# Side-chain swaps in a minibinder against a Sulfobacillus UspA domain-containing protein

The target is a UspA domain-containing protein from Sulfobacillus.

Target sequence: MTLLLASDGSEGALKAARWIMEHFGPEHWQVTVASVSRTPTVMGSPTFATLPSYADTIEDAAVQEARQACEQTMTVLEGWHVDCTVLTGPSIADALIGYVRSHPVDAIVVGRRSHSLSRHLLGSISSELASHSPIPVWVIP

Starting binder sequence: MSKSFEEVKKEVLEKAKKRGFKESDFPGDADFVEFYLQTVYNPELTRRFFRLMFSRGYASPYEVDVNTLVEWLLEVEAQ

Predicted structure:
């Protein structure tokens, strides 16, 4: 059976990883760590086109941050069968829901106090997951 | 002690004028910070700035208060 753990590498996300270890067993469960990055937006006046482009640098930075968040989270889950995936999308909820519609996942786990979720609480990512997820969602305080 | 947005804007406008840009090319405060990144920063500093921004859950400088953007510039430069 598989848990999808959303993580941005923040302490709140790592707390959710530890909660999995306390409440689930590695004999019956594996974890896919999903580091979700919203699609980076590089915006500026079209007149800035004569300047050195940094679009590739920004895309690489987004990938590096997502990989680091995954690796930090996997370190907490030492001794478990753990996979890492980097997801992108217009929102964190859309990315997670899209993943579980195309992959065998039994539940989603998110940390309420992760930087990404805390910053977007007014956008109600937890509420969107609860309303639109086809599988159970655990929001860890 | 800390860098202010007004200092960033002043430096940006000076550099922009030398390159043929006008103040009307900067419709928002974040445009000044982006120009600063493209003309003052190198790839390594730019990477650090955006990794910091992404780690805080933002996808674009336009989502961030300009004073926070300047604080991040200082944080990156101090490393």
């Amino acid at each position: 059976m598989t848990l999808l753990l959303a993580s941005d590498g923040s302490e709140g996300a790592l707390k959710a990883a530890r909660w999995i270890m306390e409440h689930f067993g590695p004999e019956h469960w594996q974890v896919t760590v999903a580091s979700v990055s919203r699609t980076p937006t590089v915006m500026g006046s079209p007149t800035f086109a004569t300047l050195p482009s940094y679009a590739d640098t920004i895309e690489d930075a987004a990938v590096q941050e997502a990989r680091q968040a995954c690796e930090q989270t996997m370190t907490v889950l030492e001794g478990w069968h753990v996979d890492c995936t980097v997801l992108t999308g217009p929102s964190i909820a859309d990315a997670l829901i899209g993943y579980v519609r195309s992959h065998p996942v039994d539940a989603i786990v998110v940390g309420r106090r992760s930087h990404s979720l805390s910053r977007h609480l007014l956008g109600s990512i937890s509420s969107e997951l609860a309303s639109h997820s086809p599988i159970p969602v655990w929001v860890i305080p | 002690m800390s860098k202010s947005f007004e200092e960033v804007k002043k430096e940006v406008l000076e550099k922009a004028k030398k390159r043929g840009f006008k103040e009307s090319d900067f419709p928002g405060d974040a445009d000044f910070v982006e120009f600063y990144l493209q003309t003052v920063y190198n790839p390594e500093l730019t990477r650090r700035f955006f990794r910091l921004m992404f780690s805080r859950g933002y996808a674009s400088p336009y989502e961030v208060d300009v004073n926070t953007l300047v604080e991040w510039l200082l944080e990156v430069e101090a490393q």

All structures and effects on binding are computed rather than measured, and reflect how a structure prediction model judges the interface.

## Trial 1: Gln38Leu + Phe50His

In the starting design, the first parent, binder Gln38 in helix 2 lies against target Leu51 and Tyr54, and binder Phe50 in helix 3 meets target Ile58. The predicted effect is strongly negative, and the parent stays. The model cannot place the variant reliably. Losing an amide or making a hydrophobic contact more polar could each be responsible.

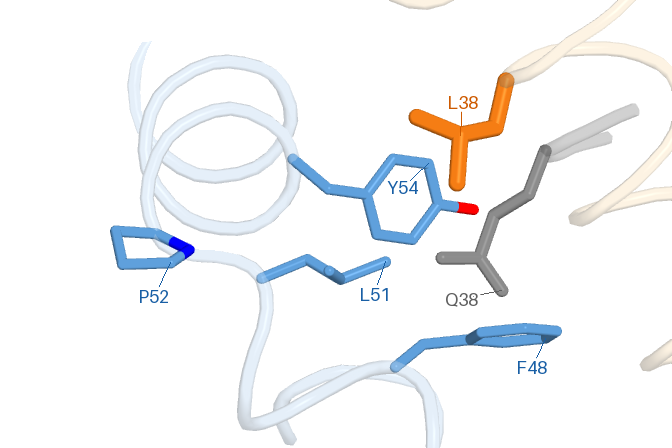
Binder Gln38Leu, with the old side chain in gray, the new one in orange, and target Phe48, Leu51, Pro52 and Tyr54 in blue. Each close-up shows one of several predicted models, with close polar atoms joined by dashes; some don't hold up in repeat predictions, and the text doesn't count them.

## Trial 2: Asp25Phe + Gln38Leu + Arg47Ser

The Gln38 swap returns with two others. Binder loop residue Asp25 touches target Thr47, while binder Arg47 in helix 3 contacts target Thr57 and Ala61 and forms a salt bridge with Asp60. The variant is a poorer predicted binder and is dropped. Its binding mode is uncertain, so contacts cannot show which swap matters.

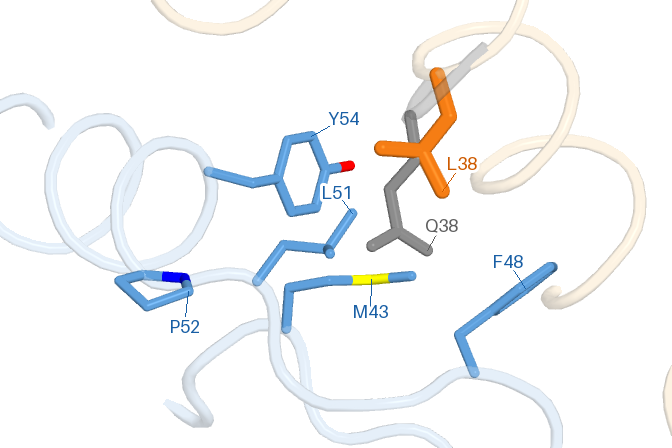
Binder Gln38Leu near target Met43, Phe48, Leu51, Pro52 and Tyr54.

## Trial 3: Glu34Phe + Glu63Tyr

Binder Glu34 in helix 2 rests against target Met43, and binder Glu63, in a loop, forms a salt bridge with target Arg38. By the model, this variant is far less likely to bind, and it is discarded. No dependable complex emerges. Tyrosine cannot keep the charge pair, which may account for part of the loss.

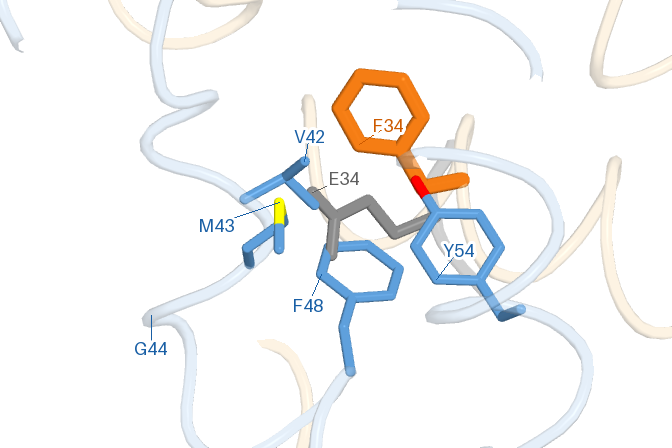
Binder Glu34Phe near target Val42, Met43, Gly44, Phe48 and Tyr54.

## Trial 4: Phe21Val + Glu34Val

Binder loop residue Phe21 covers target Thr47, Phe48 and Leu51, and binder Glu34 adjoins target Met43. The predicted effect is negative, so the parent is retained. The variant has no well-defined placement. Shortening two side chains together may leave this nonpolar target loop less well covered, but neither swap is isolated.

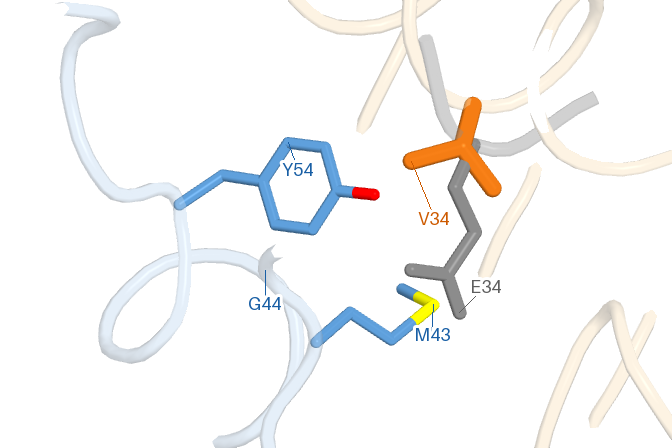
Binder Glu34Val beside target Met43, Gly44 and Tyr54.

## Trial 5: Glu34Arg + Met53Pro + Ser55Glu

Binder Glu34, next to target Met43, reverses its charge. In binder helix 3, Met53 has no consistent target partner, while Ser55 touches target Glu65 and makes a backbone hydrogen bond to target His115. The result is a much poorer predicted binder and is not kept. The complex is uncertain, but proline may disrupt helix 3, and the new glutamate may repel target Glu65.

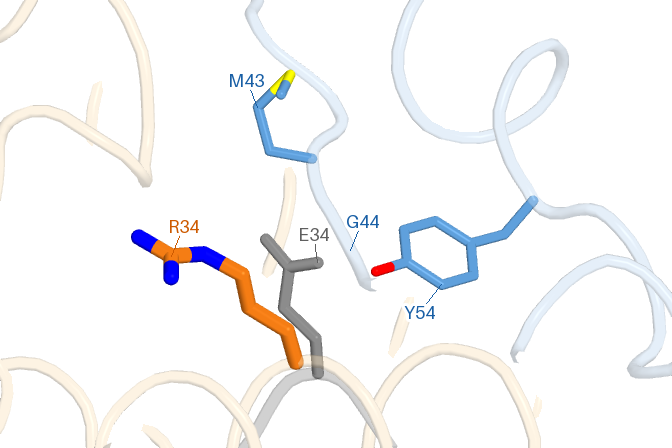
Binder Glu34Arg, with the variant laid onto the parent's pose, near target Met43, Gly44 and Tyr54.

## Trial 6: Arg51Lys

Binder Arg51 in helix 3 lies along target Ala61 and Gln64, with a salt bridge to target Glu65 and a hydrogen bond to target Gln68. The swap makes binding less likely, by the model, and is dropped. No trustworthy placement is found. Positive charge alone seems insufficient here, perhaps because lysine lacks arginine's broad, flat end.

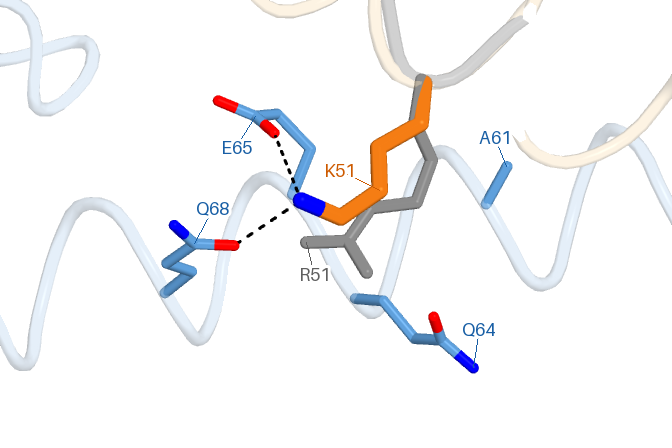
Binder Arg51Lys facing target Ala61, Gln64, Glu65 and Gln68.

## Trial 7: Phe35Pro

Binder Phe35 in helix 2 sits against target Phe48 and Leu51. The predicted effect is strongly negative, leaving the parent unchanged. The model does not settle on a complex. Proline removes both an aromatic ring and a backbone hydrogen-bond donor, so it probably harms the helix as well as the contact.

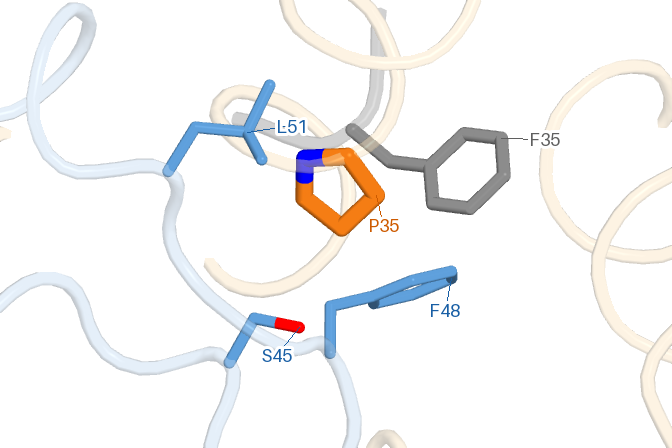
Binder Phe35Pro near target Ser45, Phe48 and Leu51.

## Trial 8: Pro43Glu

Binder Pro43, early in helix 3, only grazes target Thr57. The variant is a better predicted binder and becomes the parent. Binder Glu43 contacts target Tyr54 and Thr57 and hydrogen-bonds to the latter, while binder Arg47 leaves target Ala61. The gain may come from the longer side chain's reach or from freeing the backbone of proline, and need not depend on negative charge.

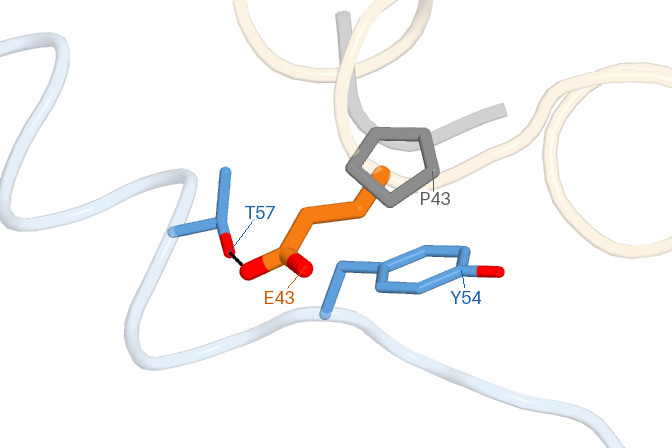
Binder Pro43Glu beside target Tyr54 and Thr57.

## Trial 9: Asp31Tyr + Arg51Gln + Tyr58Leu

Binder Asp31 in helix 2 touches target Phe48, and binder Arg51 spans target Ala61, Gln64, Glu65 and Gln68. Binder loop residue Tyr58 skims target Arg38 and Arg119. Together the swaps have a negative predicted effect and are discarded.

Binder Tyr31 now meets target Gly44, Ser45 and Pro46, and binder Leu58 remains marginal. Binder Gln51 keeps target Ala61 and hydrogen-bonds to Gln64, but misses Glu65 and Gln68. Binder Phe35 and Gln38 also lose target Leu51. Either set of losses could explain the decline.

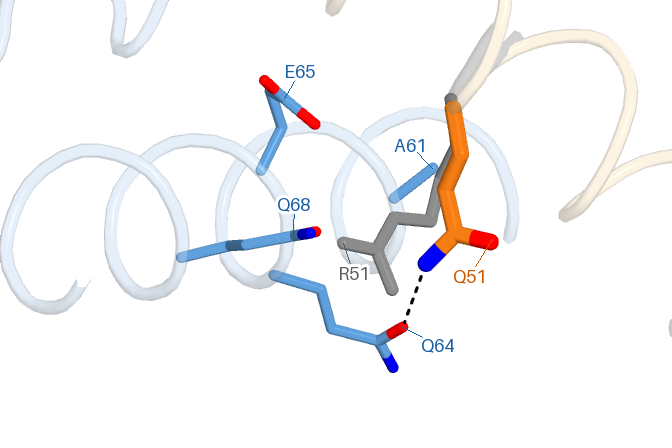
Binder Arg51Gln facing target Ala61, Gln64, Glu65 and Gln68.

## Trial 10: Phe35Val + Arg56Glu

Binder Phe35 contacts target Phe48 and Leu51, whereas binder Arg56 in helix 3 has no stable partner in this parent. The model finds the variant less likely to bind, and the parent stands.

Binder Val35 reaches only target Phe48, and binder Glu56 touches target Leu117. Binder Phe21 and Phe26 lose target Phe48, and binder Asp25 loses target Thr47. The large ring at position 35 may hold this cluster together, although the charge reversal could also contribute.

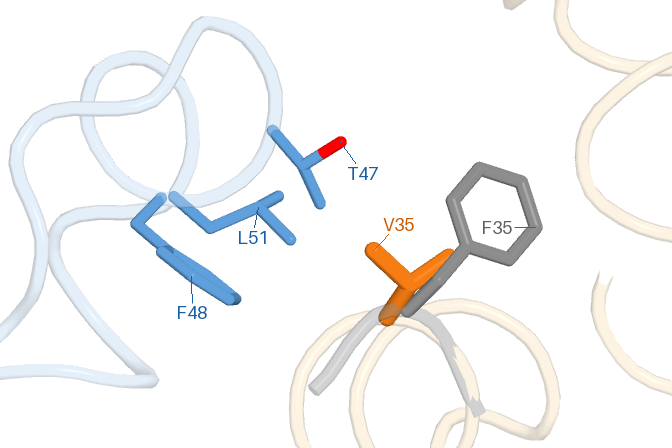
Binder Phe35Val near target Thr47, Phe48 and Leu51.

## Trial 11: Phe54Ile

Binder Phe54 in helix 3 nestles among target Pro40, Ile58, Ala61, Ala62 and Glu65. The predicted effect is roughly neutral, and the swap is not adopted. Isoleucine keeps all these partners except Ile58. Target Tyr54 trades binder Glu43 for Glu34 and Gln38, and the hydrogen bond to target Thr57 disappears. The pocket appears to accept a bulky hydrophobic group without requiring a ring.

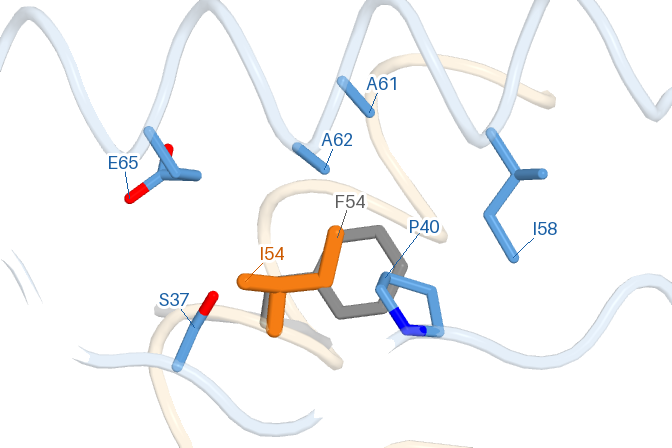
Binder Phe54Ile among target Pro40, Ile58, Ala61, Ala62 and Glu65.

## Trial 12: Ser55Phe

Binder Ser55, late in helix 3, lies against target Glu65. This variant is a poorer predicted binder and is set aside. Phenylalanine finds no partner beyond Glu65. Contacts shift elsewhere, with binder Glu34 losing target Phe48 and binder Glu43 losing its hydrogen bond to target Thr57. Those losses also occur in trial 11 without a penalty, so they do not explain the result; the added bulk may simply fit poorly.

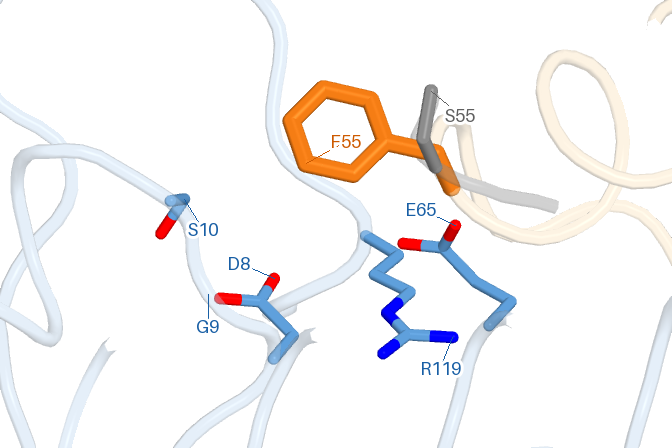
Binder Ser55Phe near target Asp8, Gly9, Ser10, Glu65 and Arg119.

## Trial 13: Thr39Tyr + Gly57His

Binder Thr39 in helix 2 contacts target Leu51, and binder loop residue Gly57 brushes target Arg38. Predicted binding is essentially unchanged, so the parent remains.

Binder Tyr39 meets target Phe48 and Leu51 and hydrogen-bonds to the backbone of target Ala49. Binder His57 hydrogen-bonds to target Asp8. These gains may be offset by losses: binder Glu34 leaves target Met43, and binder Gln38 gives up a hydrogen bond to the backbone of target Pro52.

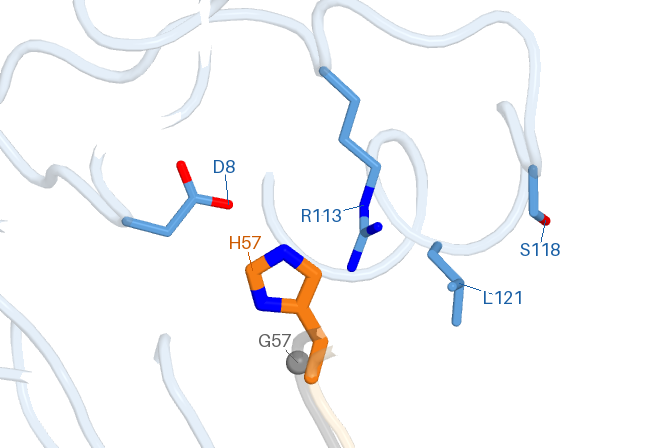
Binder Gly57His near target Asp8, Arg113, Ser118 and Leu121.

## Trial 14: Glu63Tyr

Binder Glu63, the salt-bridge partner of target Arg38, is now swapped alone. The predicted effect is negative, and glutamate stays. Tyrosine makes no lasting target contact. Farther away, binder Asp31 and Glu34 lose target Phe48, and binder Phe35 loses target Leu51, despite new contacts with target Tyr54 and Thr57. The charge pair probably helps to seat the binder as a whole.

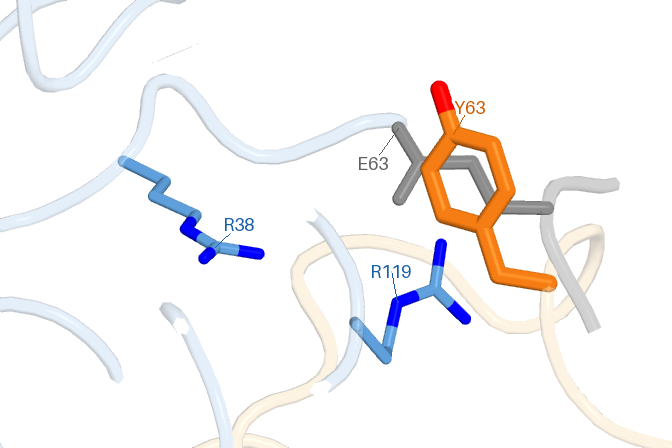
Binder Glu63Tyr beside target Arg38 and Arg119.

## Trial 15: Glu43Lys + Arg51Tyr

Binder Glu43 touches target Tyr54 and hydrogen-bonds to target Thr57. Binder Arg51 contacts target Ala61 and Gln64 and makes polar bonds to Glu65 and Gln68. By the model, the variant is more likely to bind, and it becomes the parent.

Binder Lys43 makes only faint contact with target Thr57, while binder Tyr51 lies across target Gln64, Glu65 and Gln68. Neither the Thr57 hydrogen bond nor the Glu65 salt bridge appears essential. A flat ring may cover the carbon portions of those polar side chains well, although the two swaps cannot be credited separately.

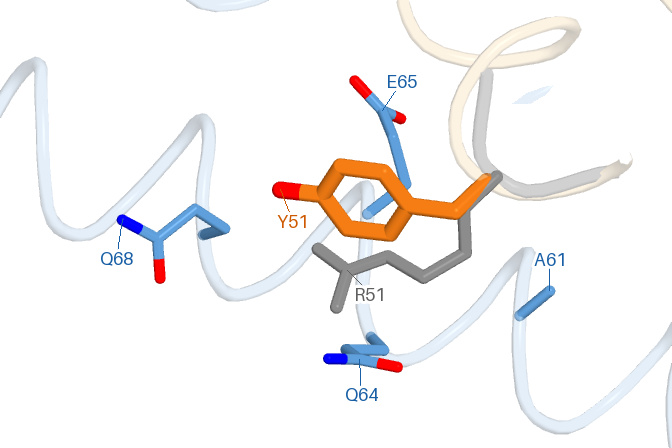
Binder Arg51Tyr facing target Ala61, Gln64, Glu65 and Gln68.

## Trial 16: Glu34Val + Arg56Lys

In this parent, binder Glu34 contacts target Met43 and hydrogen-bonds to target Tyr54, and binder Arg56 lightly touches target Leu117 and Ser118. The predicted effect is positive, and both swaps carry forward.

Binder Val34 just reaches target Gly44, and binder Lys56 grazes target His115 and Ser116. Binder Gly57 gains a backbone hydrogen bond to target Arg38. These sparse contacts do not clearly explain the gain. Glu34Val also appears in the poorer variant of trial 4, suggesting that the accompanying swap or the parent matters.

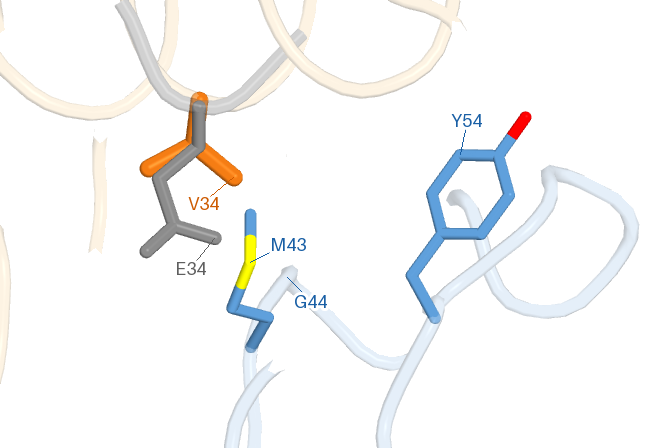
Binder Glu34Val near target Met43, Gly44 and Tyr54.

## Trial 17: Phe21Asn + Tyr51Phe + Tyr58Ala

Binder Phe21 contacts target Thr47 and Phe48, binder Tyr51 now rests on target Gln64 and Glu65, and binder Tyr58 skims target Arg38. The variant is a better predicted binder and replaces the parent.

Binder Asn21 keeps target Phe48, binder Phe51 covers target Gln64, Glu65 and Gln68, and binder Ala58 has no persistent contact. Hydrogen bonds from binder Arg47, Gly57 and Ala59 to target Gln64, Arg38 and Thr41, respectively, are lost. A better-seated ring or less bulk in the loops may outweigh these losses, but no swap is isolated.

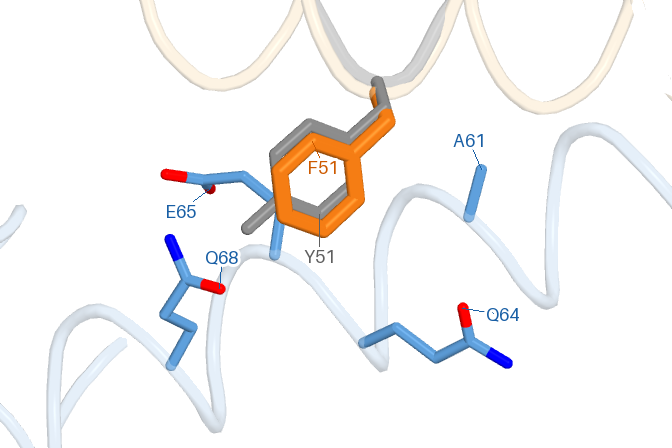
Binder Tyr51Phe facing target Ala61, Gln64, Glu65 and Gln68.

## Final design: Phe21Asn + Glu34Val + Pro43Lys + Arg51Phe + Arg56Lys + Tyr58Ala

The trial 17 variant is the best overall. It is a far better predicted binder than the starting design, and its interface is modelled with confidence.

Final binder sequence: MSKSFEEVKKEVLEKAKKRGNKESDFPGDADFVVFYLQTVYNKELTRRFFFLMFSKGAASPYEVDVNTLVEWLLEVEAQ

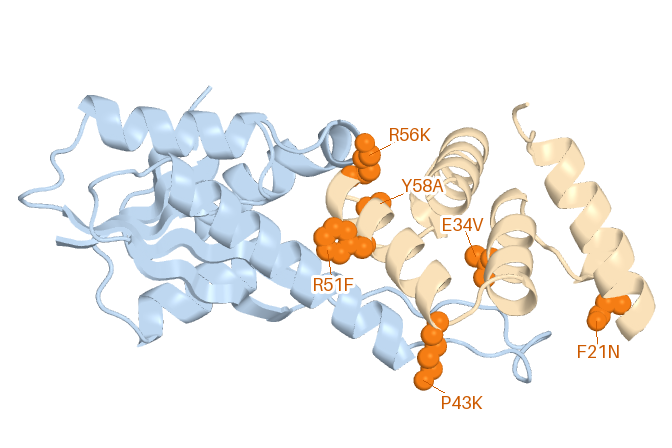
The whole final complex, with the target in pale blue, the binder in pale orange, and side chains that differ from the start as orange spheres.

## What the predictions favor

The predictions favor hydrophobic coverage of two target surfaces. The target loop bearing Phe48 and Leu51 is met by binder Phe26, Phe35, Gln38 and Thr39, with Gln38 also hydrogen-bonding to the backbone of target Pro52. Variants that replace the ring at 35 or the amide at 38 all fare worse, though most carry other swaps.

The target helix from Thr57 to Gln68 is met by binder helix 3. Binder Phe50 covers target Met43 and Ile58, and binder position 54 takes a bulky hydrophobic group, either phenylalanine or isoleucine. At binder position 51, the best designs carry an aromatic ring, whereas lysine and glutamine appear only in poorer variants. Beside these surfaces, the predictions favor glutamate at binder position 63, paired with target Arg38.

Binder position 43 accommodates a long polar side chain of either charge, and positions 21 and 58 need not be aromatic in the final context. The predictions argue against proline within the binder's contact helices, a large ring at position 55, and giving up the Glu63 charge pair. Extra contacts or hydrogen bonds alone do not ensure better predicted binding, especially when they come with losses elsewhere.